The target is a bacterial ParA family protein.

Target sequence: MRQKTKVVAFAGQKGGTGKTTVAVAFASNIHYLLRKKVLVIDVDSPQYSLWTYRNTELNQLNENKKLAKAFEKQRIETYPIINDTIISVPRILDEYRRSNEFDIIIIDTPGTVNIPGYKECLMAVDYIVTPLEAEDMSLTSNLEFISFIINDILNIHGSTLKNYFVFWNKIRKTTNKDFFVEVHKSLVENGINIMDALVEDRVDYQRNVCRSTLFPISSSHQNSGLGHLIKLISKEILKSSTK

Starting minibinder: MSELDDELFDDFDDDTKEFVNEMKKVAKKYLGIDPTVLEINHLLLEMLYVGQDITQEQLIEMVMNIFEVGDLPEDIKKKLYKKMKKIFDEYLDS

Computed backbone of the complex, before any changes:
Amino acid sequence: MRQKTKVVAFAGQKGGTGKTTVAVAFASNIHYLLRKKVLVIDVDSPQYSLWTYRNTELNQLNENKKLAKAFEKQRIETYPIINDTIISVPRILDEYRRSNEFDIIIIDTPGTVNIPGYKECLMAVDYIVTPLEAEDMSLTSNLEFISFIINDILNIHGSTLKNYFVFWNKIRKTTNKDFFVEVHKSLVENGINIMDALVEDRVDYQRNVCRSTLFPISSSHQNSGLGHLIKLISKEILKSSTK
Amino acid sequence: MSELDDELFDDFDDDTKEFVNEMKKVAKKYLGIDPTVLEINHLLLEMLYVGQDITQEQLIEMVMNIFEVGDLPEDIKKKLYKKMKKIFDEYLDS
Repeated sequence: MRQKTKVVAFAGQKGGTGKTTVAVAFASNIHYLLRKKVLVIDVDSPQYSLWTYRNTELNQLNENKKLAKAFEKQRIETYPIINDTIISVPRILDEYRRSNEFDIIIIDTPGTVNIPGYKECLMAVDYIVTPLEAEDMSLTSNLEFISFIINDILNIHGSTLKNYFVFWNKIRKTTNKDFFVEVHKSLVENGINIMDALVEDRVDYQRNVCRSTLFPISSSHQNSGLGHLIKLISKEILKSSTK
Repeated sequence: MSELDDELFDDFDDDTKEFVNEMKKVAKKYLGIDPTVLEINHLLLEMLYVGQDITQEQLIEMVMNIFEVGDLPEDIKKKLYKKMKKIFDEYLDS
């Protein structure tokens, strides 16, 4: 395999749980369905909620002896989730890029950008995936973050960032359609890389059917907005991958 | 895809290989298709997630979504459920 490791950060100034759901769903689908070697790095010190959640899932799995035996028997390894400080990320990524052990490394960043090492973390990845919400206060924060990516990370000396991808998140049937269409049109006219996917505001996205680190998202959701987004991200990041 | 499919099959233990082969037989007989090892692995993972309390409606929805087949006659759904549930239960007990 000559494919170089790809590093993807799921990042945003707000909306952390929605972002984390997409990151986990992407990691799990890529690993279990596309059979890519995945590493997840949890840099949300000191809680490390994603790393902790994996351990909770493993404990629950082991409480069902038949399921635990079956999981072990099929030899489908879970992808590793490690924790570390966000400041360590550039060094860690340099080591993993040299070893080329993984197909994809996924970083779920904290919901606050005002911490030491945050910019340097984003400068060390290949791709950033970031949400955009159609709620007034969230939208302003999201747009400021997109501007930060474009002006302060992309194509800056020392940055490895190749591209970024924006997706609409938490879209409801009651969302103001005129406002949404106007904002979307403006973003496209200004050359913002916005993906052709809409992630709905659905309770199921916060449940194990869509947020498990041990299983891909439910087959019933593979064609939902979340499933479609994951397919689009996969296509953009893995498109040079064959076989 | 065919290389990955063969590699995945070869890496499975004997019980998982039997699960795959039995599922291929059932899919051929009742659906007229030959699902890939990757598709059957996807089905196995989802059946493991749900467990032994899996209902006919749940299993048929998985099959339709994963194997990309359209809605099925009720008698076919019942036969598929019976056969696939038995294969799964035997896999868990093996």

Nothing was measured in the laboratory: every structure was computed, and every effect was judged from the predicted interface.

## Candidate 1: Leu48Arg

The edit Leu48Arg, in the binder's third helix, was predicted to bind worse than the starting design. Leucine had rested against target Leu67. Arginine instead hydrogen-bonded to target Gln74 and touched Ile76, while the binder shifted and its Asp15 lost a salt bridge to target Lys73. The new polar contacts apparently could not replace a well-fitted hydrophobic one, so the starting design remained the current lead.

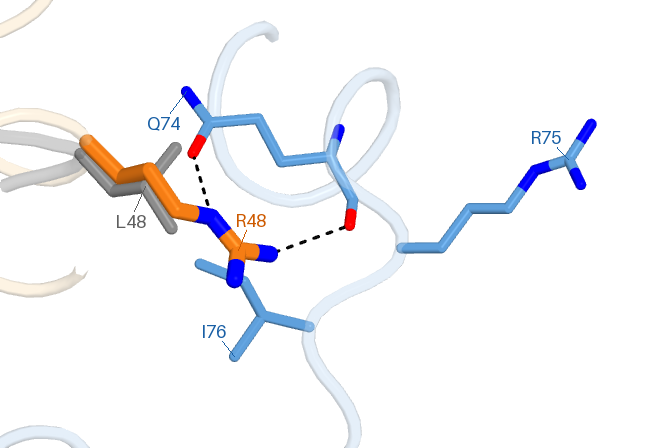
Leu48Arg near target Gln74, Arg75 and Ile76, with the old binder laid onto the new pose; the old side chain is gray, the new one orange and target residues blue. Only one of the repeated predictions is pictured each time, with dashes for its possible hydrogen bonds; the discussion ignores those that don't recur across predictions.

## Candidate 2: Glu46Phe

Glu46Phe, also in the third helix, had a strongly negative predicted effect. Glutamate had hydrogen-bonded to both the backbone and side chain of target Ser219. A phenyl ring can form neither bond, which may explain why no reliable binding arrangement emerged.

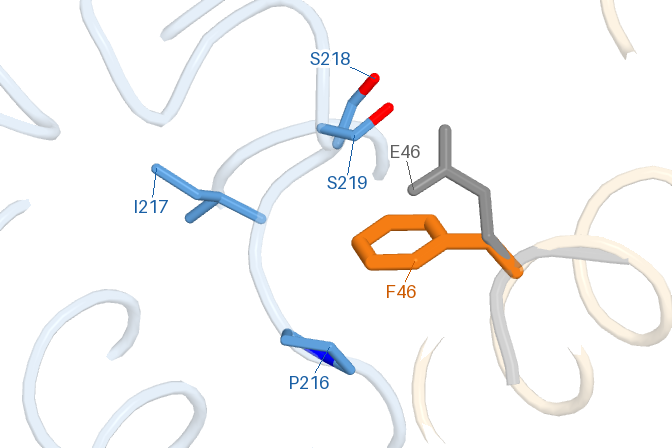
Glu46Phe laid onto the earlier pose, beside target Pro216 to Ser219.

## Candidate 3: Asp15Gln

With Asp15Gln in the second helix, the modelled interaction was essentially unchanged. Aspartate had formed a salt bridge with target Lys73, which the neutral glutamine only grazed. That charge pair seemed dispensable, although a new hydrogen bond from binder Gln52 to target Lys66 may have compensated. Asp15 was retained.

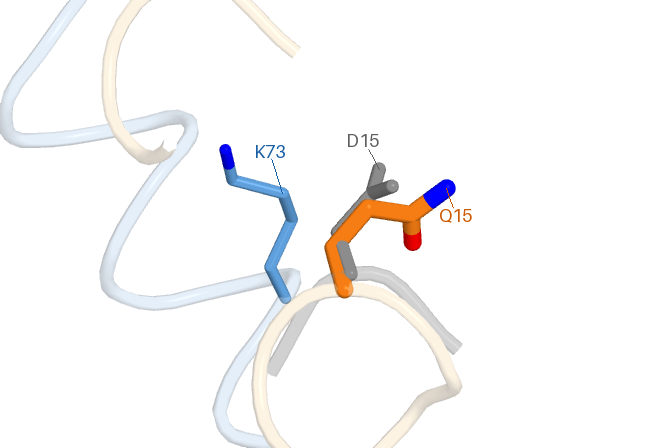
Asp15Gln beside target Lys73.

## Candidate 4: Ile66Gln

Ile66Gln, in the fourth helix, scored level with the current lead. Like isoleucine, glutamine lay against target Ser219, and it added a backbone hydrogen bond to target Gln222. The binder shifted, gaining contact with target Leu33 but losing it with Leu67. These changes seemed to cancel, and the edit was not kept.

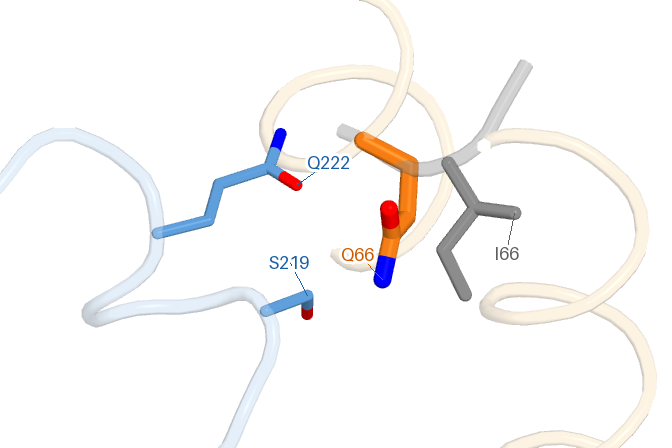
Ile66Gln with target Ser219 and Gln222.

## Candidate 5: Asp13Phe

Asp13Phe, in the loop after the first helix, was predicted to destabilize the complex severely. Aspartate had lain against target Lys73, whereas the variant could not be placed on the target with confidence. A bulky ring may have been hard to accommodate where this loop approached the target.

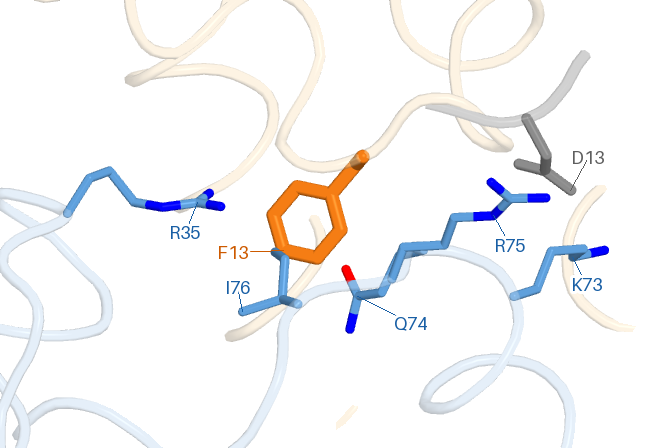
Asp13Phe laid onto the earlier pose, near target Arg35 and Lys73 to Ile76.

## Candidate 6: Gln52Glu

Gln52Glu, in the loop after the third helix, was predicted to bind better. Glutamine had hardly reached target Lys66, but glutamate formed a salt bridge with it. The side chains are almost identical in shape, so the added charge was the likely cause. Binder Asn41 also gained a hydrogen bond to target Arg35. This candidate became the current lead.

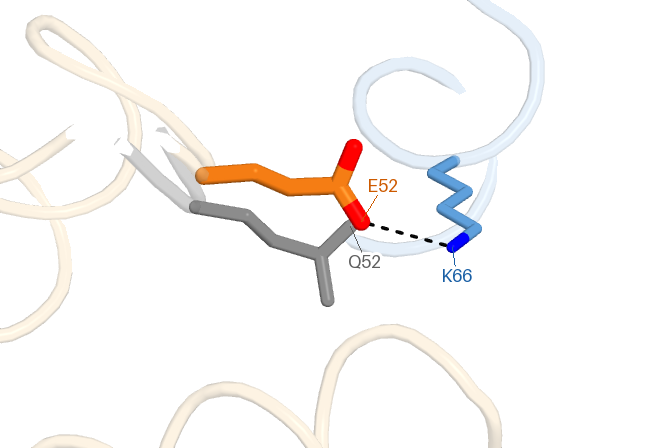
Gln52Glu beside target Lys66.

## Candidate 7: Asn41Gln and Glu61Gln

Together, Asn41Gln in the third helix and Glu61Gln in the fourth had a neutral predicted effect. The longer amide at 41 kept the hydrogen bond to target Arg35, but traded one with Gln74 for contact with Ile76. Glu61 had only brushed target Ser220, and its replacement found no steady partner. Neither edit was carried forward.

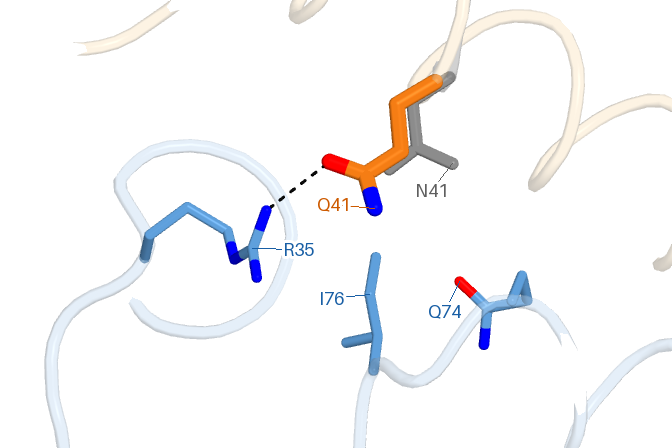
Asn41Gln among target Arg35, Gln74 and Ile76.

## Candidate 8: Asp13Gly

The loop edit Asp13Gly scored about the same as the current lead. Aspartate had touched target Lys73 and shared a backbone-to-backbone hydrogen bond with it, while glycine made only glancing contact with Lys73 and Arg75. The aspartate therefore seemed to contribute little, but it stayed in place.

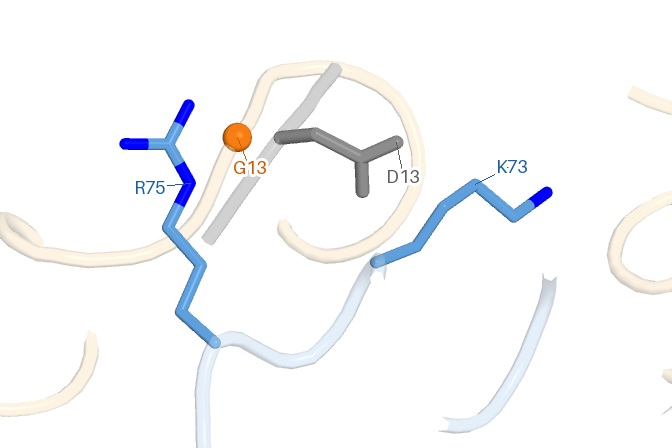
Asp13Gly near target Lys73 and Arg75.

## Candidate 9: His42Tyr and Leu45Gln

The modelled interaction got stronger with His42Tyr and Leu45Gln, both in the third helix. Tyrosine kept histidine's contacts with target Leu33 and Gln222, reached Ser219 and hydrogen-bonded to the backbone of Ile217. Glutamine preserved leucine's contact with target Pro216 and added Leu33 and Gln74. The binder also shifted, pairing its Asp11 with target Arg35 and its Asp13 with target Arg75.

Both new side chains can combine packing with hydrogen bonding, which plausibly suited this mixed surface, but neither could be credited alone. Both entered the current lead.

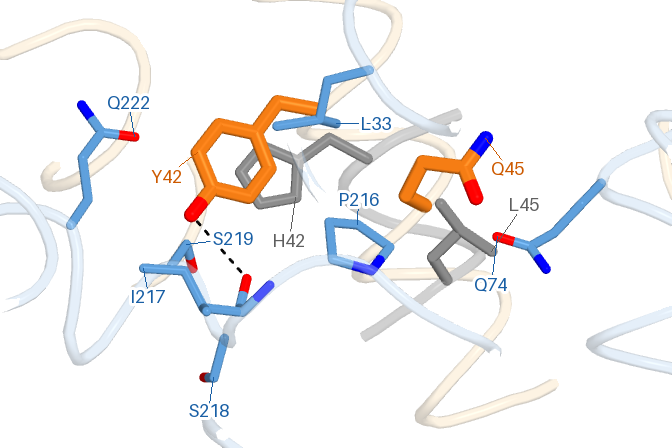
His42Tyr and Leu45Gln with target Leu33, Gln74, Pro216 to Ser219 and Gln222.

## Candidate 10: Thr16Asp

Thr16Asp, in the second helix, scored below the current lead. Threonine had lightly touched target Arg75, whereas aspartate formed a salt bridge with target Arg35. Meanwhile, binder Asp15 lost its bridge to target Arg75, and binder Asn41 its hydrogen bond to the target's Tyr32 backbone. The new charge pair may have cost more than it supplied.

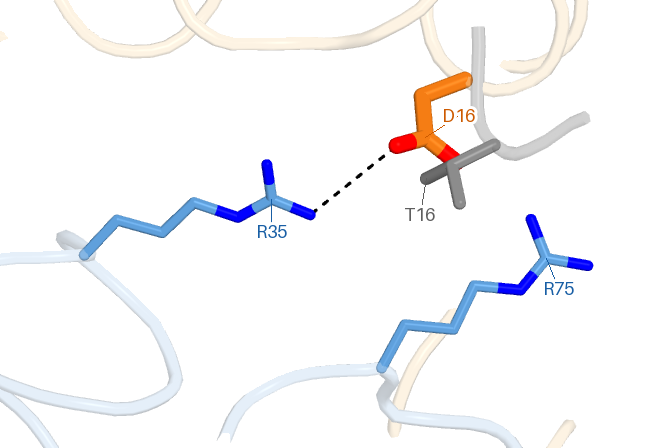
Thr16Asp with target Arg35 and Arg75.

## Candidate 11: Tyr91Asp

For Tyr91Asp, in the fifth helix, the predicted effect was negative. Tyrosine had lain against target Arg75 and hydrogen-bonded to it and to the backbone of Lys73. Aspartate made a salt bridge with Arg75, but gave up the packing and the Lys73 bond. Charge appeared to be a poor substitute for the ring's surface and reach.

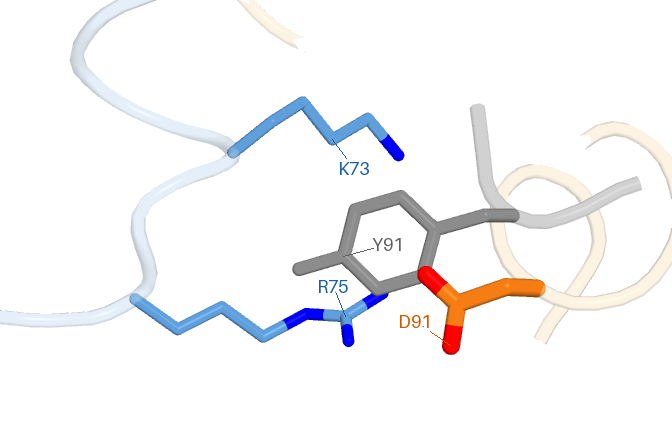
Tyr91Asp near target Lys73 and Arg75.

## Candidate 12: Tyr42Trp and Glu46Tyr

Combining Tyr42Trp and Glu46Tyr in the third helix gave a candidate predicted to bind far worse. It had no dependable modelled position, whereas Tyr42 and Glu46 had hydrogen-bonded to target Ile217 and Ser219, respectively. The edits could not be separated, although the result with Glu46Phe suggested that a ring at 46 might have been enough.

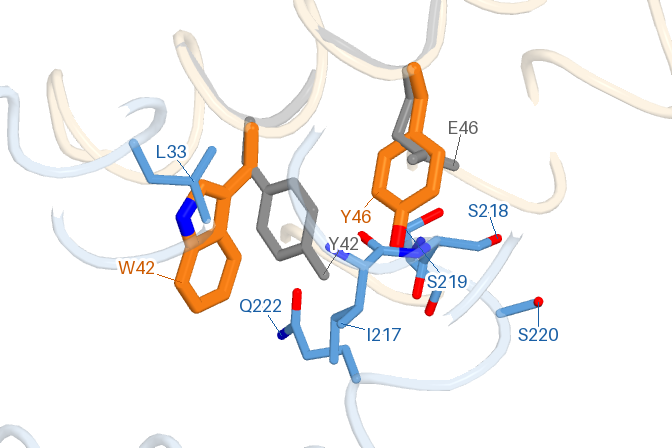
Tyr42Trp and Glu46Tyr laid onto the earlier pose, near target Leu33, Ile217 to Ser220 and Gln222.

## Candidate 13: Glu68Phe

Glu68Phe, in the loop after the fourth helix, made the modelled interaction much weaker. Both side chains only skimmed target Gln222 and Lys231, with phenylalanine also grazing Asn223. Binder Gln45 lost contact with target Leu33, and binder Asn65 its backbone hydrogen bond to target Gln222. These modest changes did not explain so large an effect.

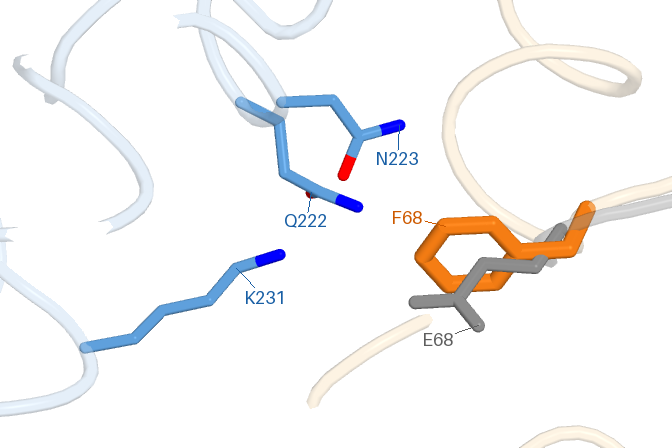
Glu68Phe near target Gln222, Asn223 and Lys231.

## Candidate 14: Asp13Gly

Made again, now alongside Tyr42 and Gln45, Asp13Gly was predicted to stabilize the complex. Aspartate's salt bridge to target Arg75 gave way to a hydrogen bond between the backbones of glycine and target Lys73. Binder Asp15 and Thr16 also engaged that lysine. Glycine's small size and flexibility may have let the loop settle closer, a benefit that apparently depended on the edits made since its earlier, neutral test. This candidate became the current lead.

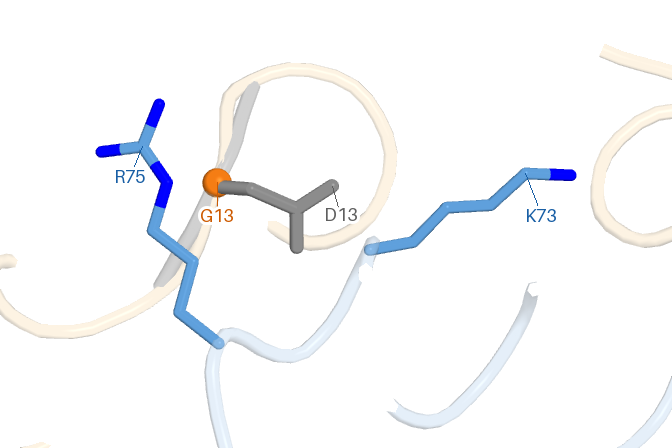
Asp13Gly beside target Lys73 and Arg75, with the old binder laid onto the new pose.

## Candidate 15: Tyr91Met

Tyr91Met, in the fifth helix, scored far below the current lead. Tyrosine had packed against target Lys73 and made a backbone hydrogen bond to it, but methionine scarcely touched it. The binder shifted, and its Gly13 and Asp15 lost their hold on the same lysine. As with Tyr91Asp, removing the ring seemed to remove support for this region.

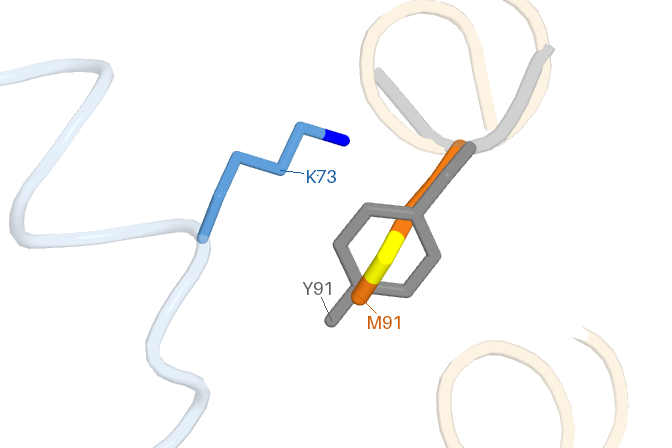
Tyr91Met near target Lys73, with the old binder laid onto the new pose.

## Candidate 16: Asn41Leu

The predicted effect of Asn41Leu, in the third helix, was strongly negative. Asparagine had hydrogen-bonded to the backbone of target Tyr32 and Leu33, while leucine merely brushed Ile76. Binder Leu8 and Asp11 also lost contact with target Arg35. Since glutamine had been tolerated in an earlier pair of edits, the polar amide was probably what mattered.

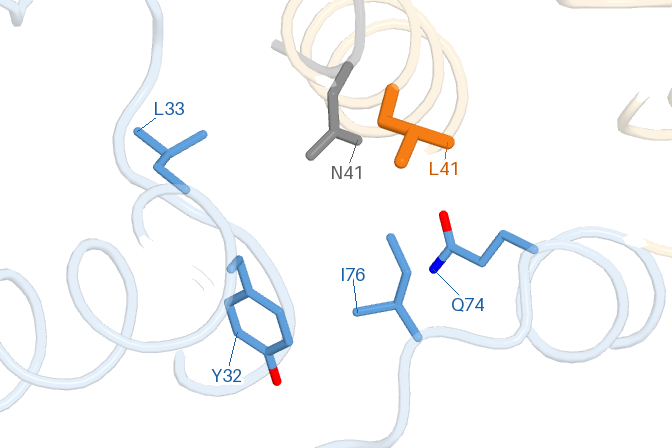
Asn41Leu among target Tyr32, Leu33, Gln74 and Ile76.

## Candidate 17: Leu48Trp

Leu48Trp, in the same helix, was predicted to bind much worse. Leucine had nestled against target Leu67 and Ala70, but no credible complex was obtained with tryptophan. Taken with Leu48Arg, this suggested a hydrophobic site with little room for a larger side chain.

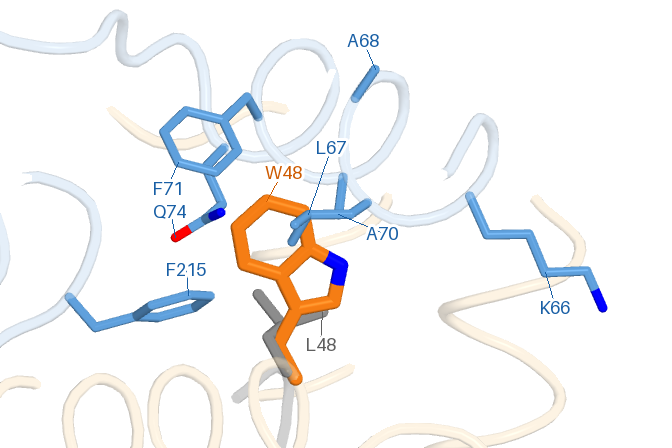
Leu48Trp laid onto the earlier pose, near target Lys66 to Ala68, Ala70, Phe71, Gln74 and Phe215.

## What the predictions favored

The best design was candidate 14, carrying Asp13Gly, His42Tyr, Leu45Gln and Gln52Glu. It scored far above the starting design, and its interface was modelled with confidence.

Final minibinder: MSELDDELFDDFGDDTKEFVNEMKKVAKKYLGIDPTVLEINYLLQEMLYVGEDITQEQLIEMVMNIFEVGDLPEDIKKKLYKKMKKIFDEYLDS

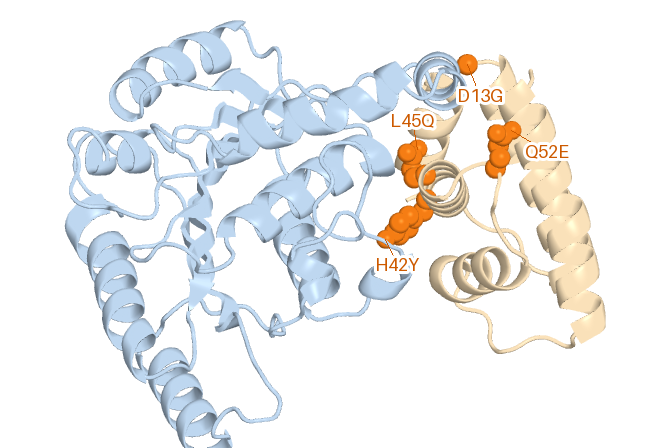
The final complex, with the target pale blue, the binder pale orange and side chains that differ from the start as orange spheres.

The binder's third helix carried much of the interface. There the predictions favored an amide at 41 for the target's Tyr32 and Leu33 backbone, glutamate at 46 for target Ser218 and Ser219, and leucine at 48 against target Leu67 and Ala70. Tyr42 and Gln45 were favored as a pair, both meeting target Pro216. Tyr49 covered target Asn208, Val209 and Phe215, but was never varied.

Around this helix, the predictions favored a negative charge at 52 for target Lys66, and tyrosine at 91 against target Lys73. Glycine at 13 suited that lysine's backbone once Tyr42 and Gln45 were present.

The changes to avoid, by these predictions, were aromatic rings at 13, 46, 48 and 68, leucine at 41, and loss of the ring at 91. New charges at 16, 48 and 91 were also disfavored: a salt bridge appeared to help only when it left the surrounding packing and hydrogen bonds intact.